The binding site on CheD, a probable chemoreceptor glutamine deamidase from Rheinheimera, mixes greasy side chains with charged ones across strands, loops and helices. A binder has to cover the greasy parts without stranding polar groups away from water.

Target sequence: MVRPVAPPHVIDMFLQPGEWLIADRDCRIRTLLGSCVSFTCWHAAARIGGMTHFLLPAASAAATELAPGRYADSGLSAMLSDLEKLGLKKNQLQVKIFGGACMFSGKIAQTRQIGQQNIAAARQLIVHHGLNCVAEHVGGFHHRNLIFEVWSGQVWLKQVKND

Starting minibinder, 83 residues: NELDEEKAEEIKAAALKLLSALKNFAEALLKGEYDGEDEYDVDNEYVRAIDREFENVRDAVEEFAEKLEEYGLEVPEYFLILF

This is the structural model for those sequences.
């Protein structure tokens, strides 16, 4: 099988916490994940993708309306809605989830488990929306650098380890 | 909750280290021009610089949280979820 070739002029984007992006085949999206989780969504025929970077599973309705990308449900829903406006149905997407590390070693890290809460929320939302989740790389004790190539649908990943 | 002057200064020092680490991390993100020509090397000097500054942020968060806990203060959750 022949993989799609990178475009001649790649547009690089960095996805900040609480954001989501829709991008076409000219784009490559980078992010850095600690306890936060990203969904990647990829429509193979269109070579269009979406990516989230959410911080917490949920919040109040007011907080969610102010910053929907910060929360698992509202961030995913916003991205899926944007893709649907482009004619891309959620059952046509290849979905992956990444992140949810437990980076802190003290007592607070042992009791909070924010990364695991985000992973659980992501998995529940995959079931709720009937999404085709084709890969996971979640948990552990170190942050992740991600690169999402929208032209190929591939996600390149480095999970950094401390000395 | 009453803190003596020494404890307050230790908390301020940890908070300032965190602010400095966040600034340095933001500068690494902005200073590094990702050269798309070699494209997908997730282990290059730009990525290593970002990783180094991010590790400084994590360590500063941990130090700040430990000082707050040591003095019986609640650690705000948003410091634990920056990324």
């Amino acid at each position: 099988m022949v993989r799609p070739v990178a475009p001649p002029h790649v547009i690089d984007m960095f996805l900040q916490p609480g954001e989501w992006l829709i991008a076409d085949r000219d784009c490559r999206i980078r992010t850095l994940l600690g306890s936060c989780v990203s969904f990647t969504c990829w429509h193979a025929a269109a070579r269009i993708g979406g990516m989230t970077h959410f911080l917490l599973p949920a919040a109040s309705a007011a907080a969610t309306e102010l910053a929907p990308g910060r929360y698992a449900d509202s961030g995913l829903s916003a991205m899926l809605s944007d893709l649907e406006k482009l004619g891309l149905k959620k059952n046509q997407l290849q979905v992956k989830i990444f992140g949810g590390a437990c980076m802190f070693s003290g007592k607070i890290a042992q009791t909070r488990q924010i990364g695991q809460q985000n992973i659980a929320a992501a998995r529940q939302l995959i079931v709720h929306h009937g999404l085709n989740c084709v890969a996971e790389h979640v948990g552990g004790f170190h942050h992740r650098n991600l690169i999402f190539e929208v032209w190929s649908g591939q996600v390149w990943l480095k999970q950094v380890k401390n000395d | 909750n009453e803190l003596d002057e020494e404890k307050a200064e230790e908390i301020k020092a940890a908070a300032l280290k965190l602010l400095s680490a966040l600034k340095n991390f933001a500068e690494a993100l902005l200073k590094g021009e990702y050269d798309g020509e070699d494209e997908y090397d997730v282990d290059n000097e730009y990525v290593r610089a970002i990783d180094r500054e991010f590790e400084n942020v994590r360590d500063a968060v941990e130090e700040f949280a430990e000082k707050l806990e040591e003095y019986g203060l609640e650690v705000p959750e948003y410091f634990l979820i920056l990324f």

All structures and binding outcomes here are computed, not measured. Each variant is made from the best design so far, called the baseline.

## Position 62

Changing E to Q at position 62 is predicted to improve binding. Both side chains, on the binder's second helix, lie against CheD's F104 and hydrogen bond to its S105 backbone, although glutamine gives up a further bond to S105. A neutral amide may be easier to bury beside an aromatic ring than a charge. Q62 joins the baseline.

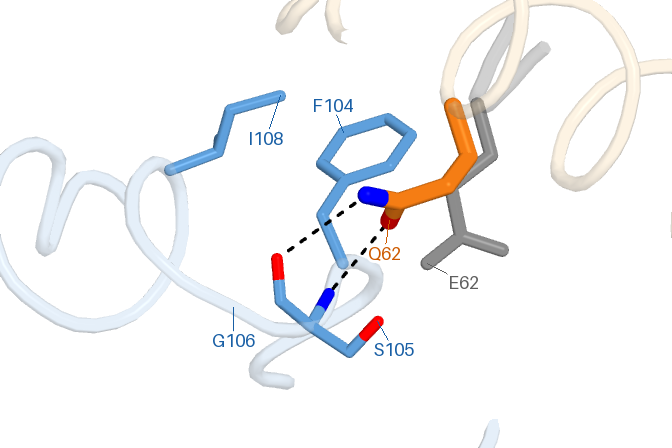
E to Q at position 62, with the old side chain gray, the new one orange, and target residues including F104 and S105 blue. Only one of the repeated predictions is pictured each time, with dashes for its possible hydrogen bonds; the discussion ignores those that don't recur across predictions.

## Positions 37, 50 and 81

Per the model, E to Q at 37, I to K at 50 and I to A at 81 together probably boost affinity. The binder's K50 reaches CheD's L32 and hydrogen bonds to its N145. In the third helix, A81 keeps isoleucine's contacts with target L55, L56 and I114 and adds a backbone bond to S35. Either gain could matter, and all three substitutions carry forward.

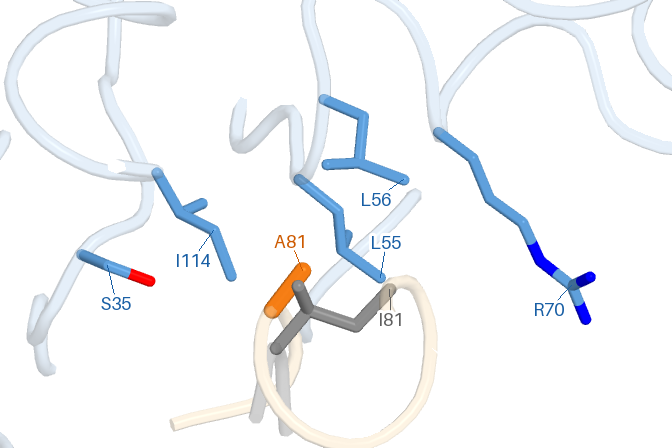
I to A at position 81, near target S35, L55, L56 and I114.

## Positions 47, 51 and 54

The variant with V to T at 47, D to N at 51 and F to Y at 54 is predicted to perform worse than the baseline. N51 keeps aspartate's hydrogen bonds to CheD's H143 and N145 but loses the salt bridge to its K158. Position 47 also lets go of that lysine, so leaving it less well partnered may be the cost.

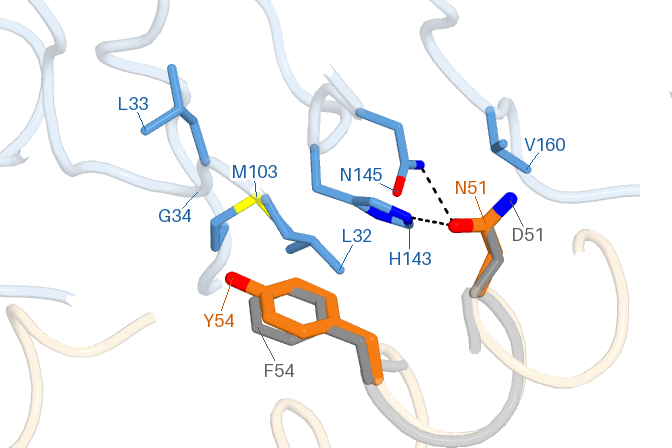
D to N at 51 and F to Y at 54, near target L32, H143 and N145.

## Positions 35, 50, 54 and 62

Combining D to E at 35, K to I at 50, F to Y at 54 and Q to N at 62 has essentially no predicted effect on binding. Y54 preserves the ring's contacts, and N62 still bonds to CheD's S105 backbone. I50 loses the bond to target N145, perhaps offset by new packing from the binder's V42. The baseline stays.

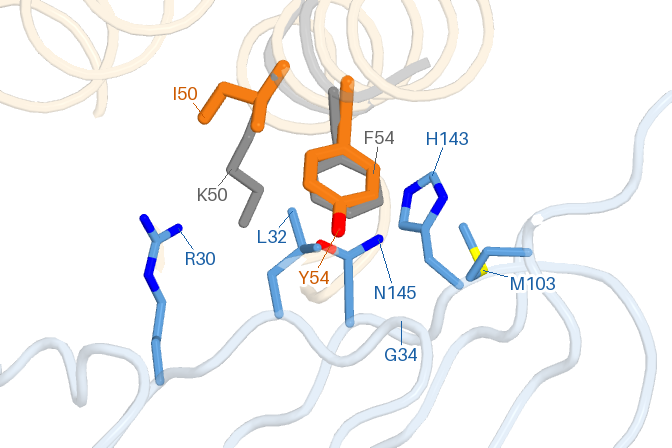
F to Y at 54 and K to I at 50, near target L32, H143 and N145.

## Positions 40, 47 and 62

Per the model, Y to V at 40, V to I at 47 and Q to L at 62 probably lower affinity sharply. The binder's loop residue Y40 spans CheD's R28, I147 and W156 and hydrogen bonds to its E149. Valine lacks both the reach and the hydroxyl. Leucine also drops the bond to the target's S105 backbone, so the blame may be shared.

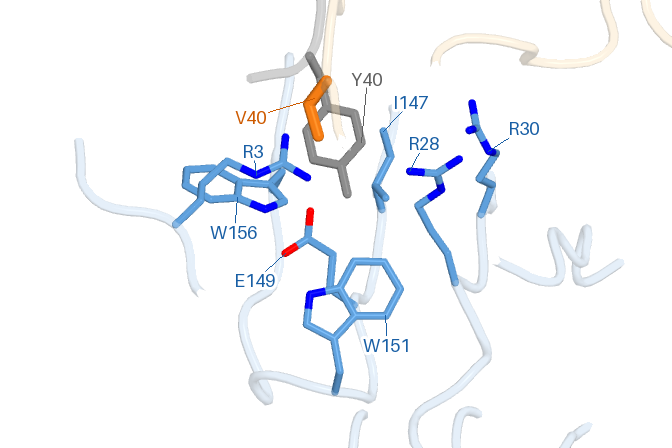
Y to V at position 40, near target R28, I147, E149 and W156.

## Position 33

The variant with E to F at position 33 is predicted to perform on par with the baseline. Neither side chain, on the first helix, makes lasting contact with CheD here, and the substitution is not kept.

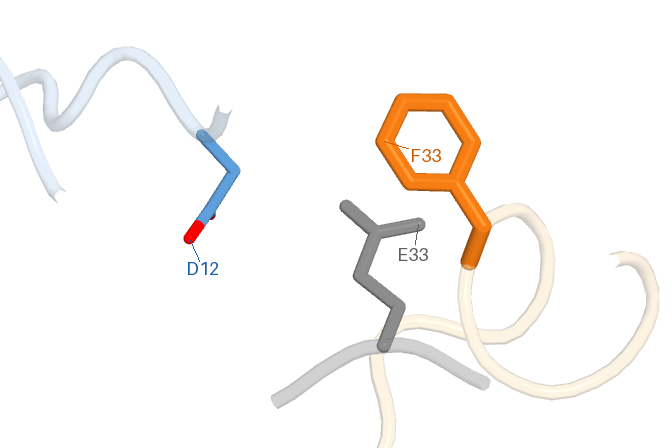
E to F at position 33, with target D12.

## Positions 25, 42, 80 and 82

Changing F to A at 25, V to M at 42, L to K at 80 and L to H at 82 greatly weakens predicted binding. In the baseline, F25 covers CheD's L32, L80 meets its F104 and R112, and L82 rests on its L55. The variant cannot be placed reliably on the target, plausibly because so much hydrophobic surface disappears at once.

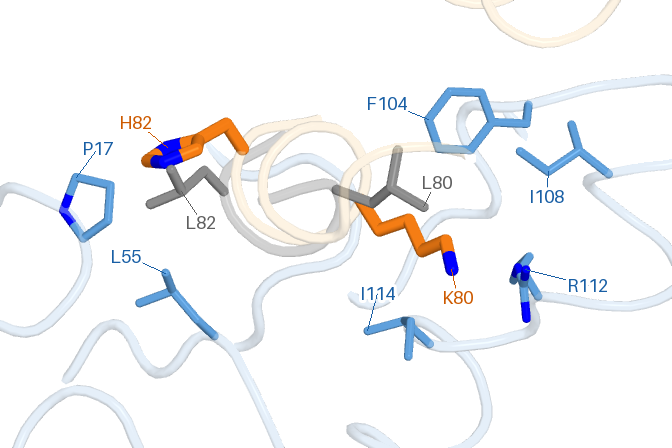
L to K at 80 and L to H at 82, with target L55, F104 and R112.

## Positions 32, 33, 42 and 54

Together, G to A at 32, E to F at 33, V to I at 42 and F to Y at 54 probably boost affinity, per the model. This time F33 settles against CheD's D12, M13, F14 and R30. A32 stays off the target, I42 holds target K158 as valine does, and Y54 keeps target L32 and H143 but leaves M103.

The new aromatic packing is a plausible source of the gain, yet it seems to need the accompanying changes, perhaps because alanine steadies the helix. All four enter the baseline.

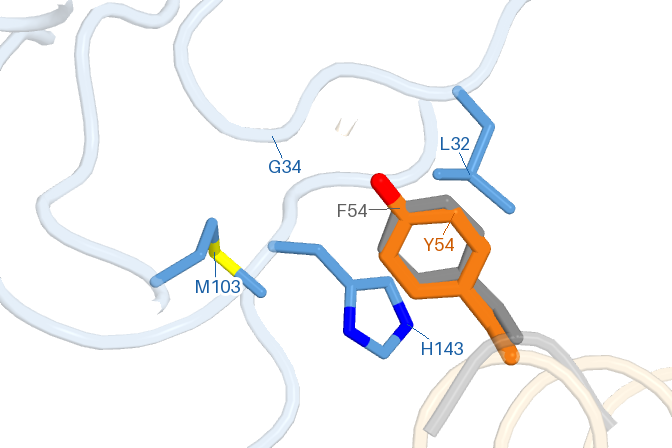
F to Y at position 54, near target L32, M103 and H143.

## Positions 42, 62 and 81

The variant with I to Y at 42, Q to E at 62 and A to E at 81 is expected to bind less well than the baseline. E81 forms a salt bridge with CheD's R70 but abandons its S35, L55 and I114, while Y42 loses the backbone bond to target K158. The new charge pair apparently cannot cover these losses and the return to E62.

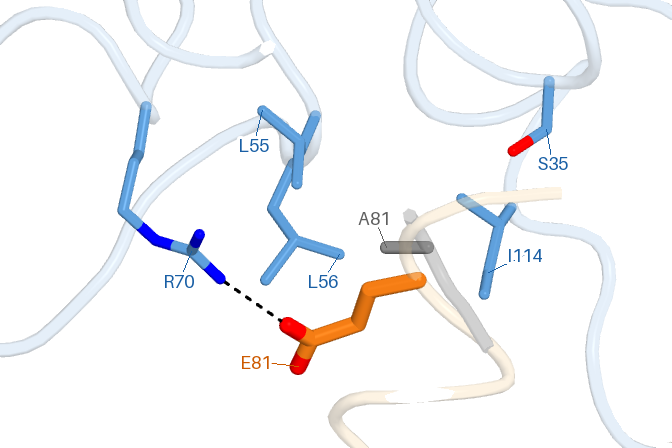
A to E at position 81, near target S35, L55, L56, R70 and I114.

## Positions 39, 40, 77 and 78

Substituting E to D at 39, Y to W at 40, E to M at 77 and Y to W at 78 leaves predicted binding about the same. Position 39 moves its salt bridge from CheD's R30 to its R28. The tryptophans lose the tyrosines' hydrogen bonds to target E149 and R70, but extra packing by the binder's M77 and I42 may compensate. None is kept.

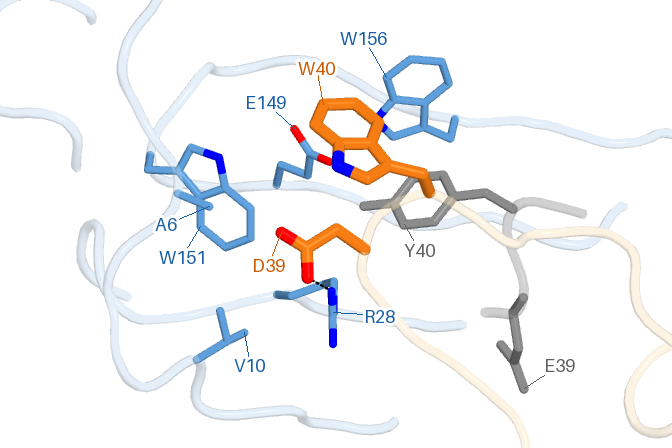
Y to W at 40 and E to D at 39, with the old binder overlaid on the new pose, near target R28, E149 and W156.

## Positions 33, 37, 62 and 66

Per the model, F to E at 33, Q to V at 37, Q to E at 62 and E to D at 66 probably lower affinity. The ring's packing around CheD's F14 vanishes, as does the backbone bond from position 37 to target R30. Both losses may add to the cost of E62, while position 66 only grazes the target either way.

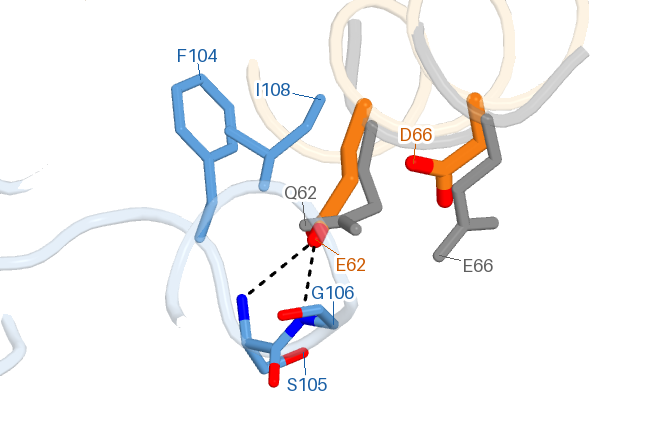
Q to E at 62 and E to D at 66, near target F104, S105 and I108.

## Positions 37, 47 and 54

The variant with Q to E at 37, V to T at 47 and Y to Q at 54 is predicted to fall behind the baseline. Q54 still touches CheD's H143 but not its L32, which either aromatic ring covers. The binder's loop also releases target R30 at positions 37 and 39, offering another explanation.

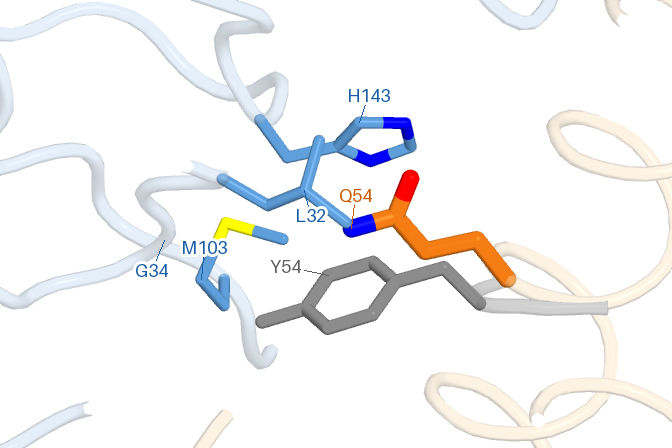
Y to Q at position 54, near target L32 and H143.

## Positions 37, 62, 77 and 80

Changing Q to E at 37, Q to M at 62, E to Y at 77 and L to E at 80 severely weakens predicted binding. No dependable complex emerges, so only the old contacts offer clues. Glutamate seems a poor replacement for leucine against CheD's F104, and methionine cannot reproduce the amide's bond to target S105.

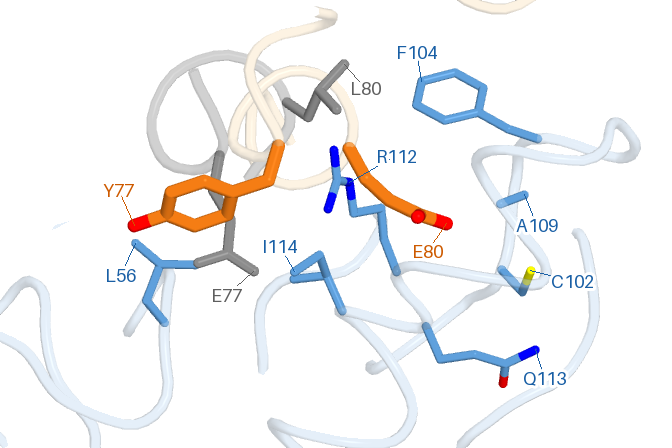
L to E at 80 and E to Y at 77, with target L56, F104, R112 and I114.

## Positions 39, 58, 77 and 80

Per the model, E to I at 39, R to M at 58, E to P at 77 and L to S at 80 probably cut affinity steeply. The binder's placement is again uncertain. Isoleucine cannot form the salt bridge to CheD's R30, serine offers its F104 little to lean on, and proline may distort the binder's third helix.

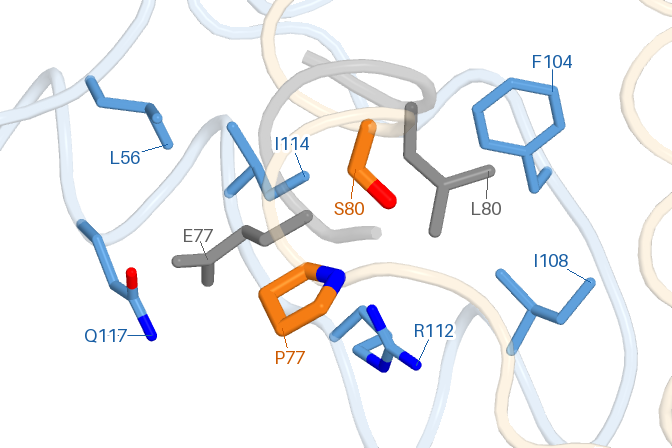
L to S at 80 and E to P at 77, overlaid on the earlier design's pose, with target L56, F104, R112 and I114.

## Position 78

The variant with Y to R at position 78 is predicted to perform worse than the baseline. Tyrosine lies against CheD's L55 and R70 and hydrogen bonds to the latter. Arginine merely brushes R70, possibly because the two positive charges repel.

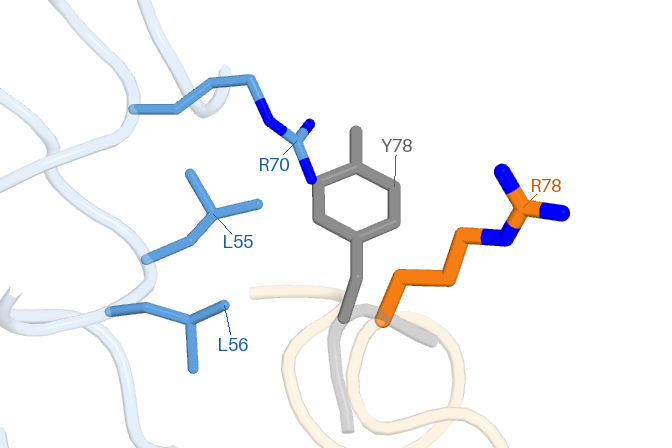
Y to R at position 78, near target L55, L56 and R70.

## Positions 33, 37 and 81

Combining F to N at 33, Q to D at 37 and A to Y at 81 weakens predicted binding. Of the ring's partners on CheD, N33 keeps only F14, and D37 trades the backbone bond to target R30 for a salt bridge with R28. Y81 preserves alanine's packing but, like isoleucine and glutamate, lacks the backbone bond to target S35, hinting that a small residue fits better.

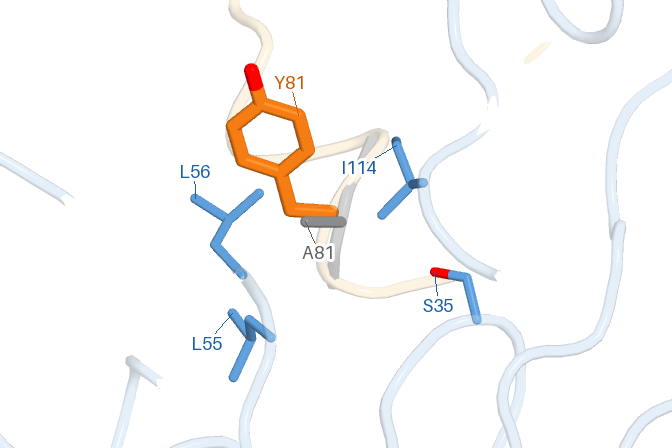
A to Y at position 81, near target S35, L55, L56 and I114.

## What CheD wants from a binder

The best design is the variant made at positions 32, 33, 42 and 54, and it is predicted to bind far better than the start. Its accumulated substitutions are A32, F33, Q37, I42, K50, Y54, Q62 and A81.

Final sequence: NELDEEKAEEIKAAALKLLSALKNFAEALLKAFYDGQDEYDIDNEYVRAKDREYENVRDAVQEFAEKLEEYGLEVPEYFLALF

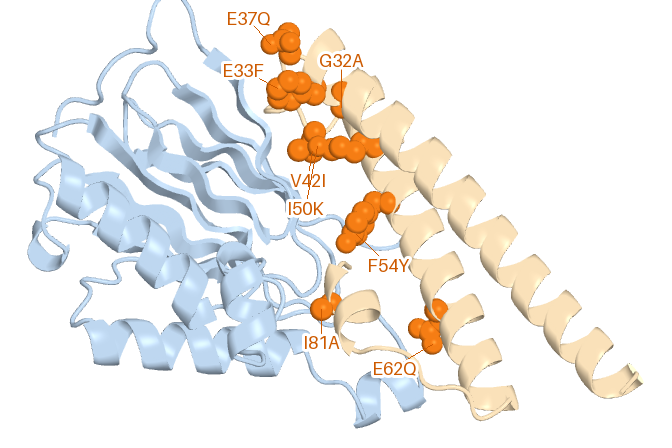
The final complex, with CheD pale blue, the binder pale orange, and side chains that differ from the start as orange spheres.

The predictions favor aromatic rings at binder positions 33, 40, 54 and 78, facing CheD's F14, W156, L32 and L55 respectively. They also favor keeping the binder's F25, L80 and L82 hydrophobic, with a small residue at 81. Every variant with a polar residue at 80 fares far worse, though each carries other substitutions too.

Among polar residues, the predictions favor a neutral amide at 62 for the target's S105 backbone, and acids at 39 and 51 opposite its R30 and K158. They argue against glutamate at 62 and arginine at 78, each tested alone, and, less directly, against replacing the interface rings with smaller side chains.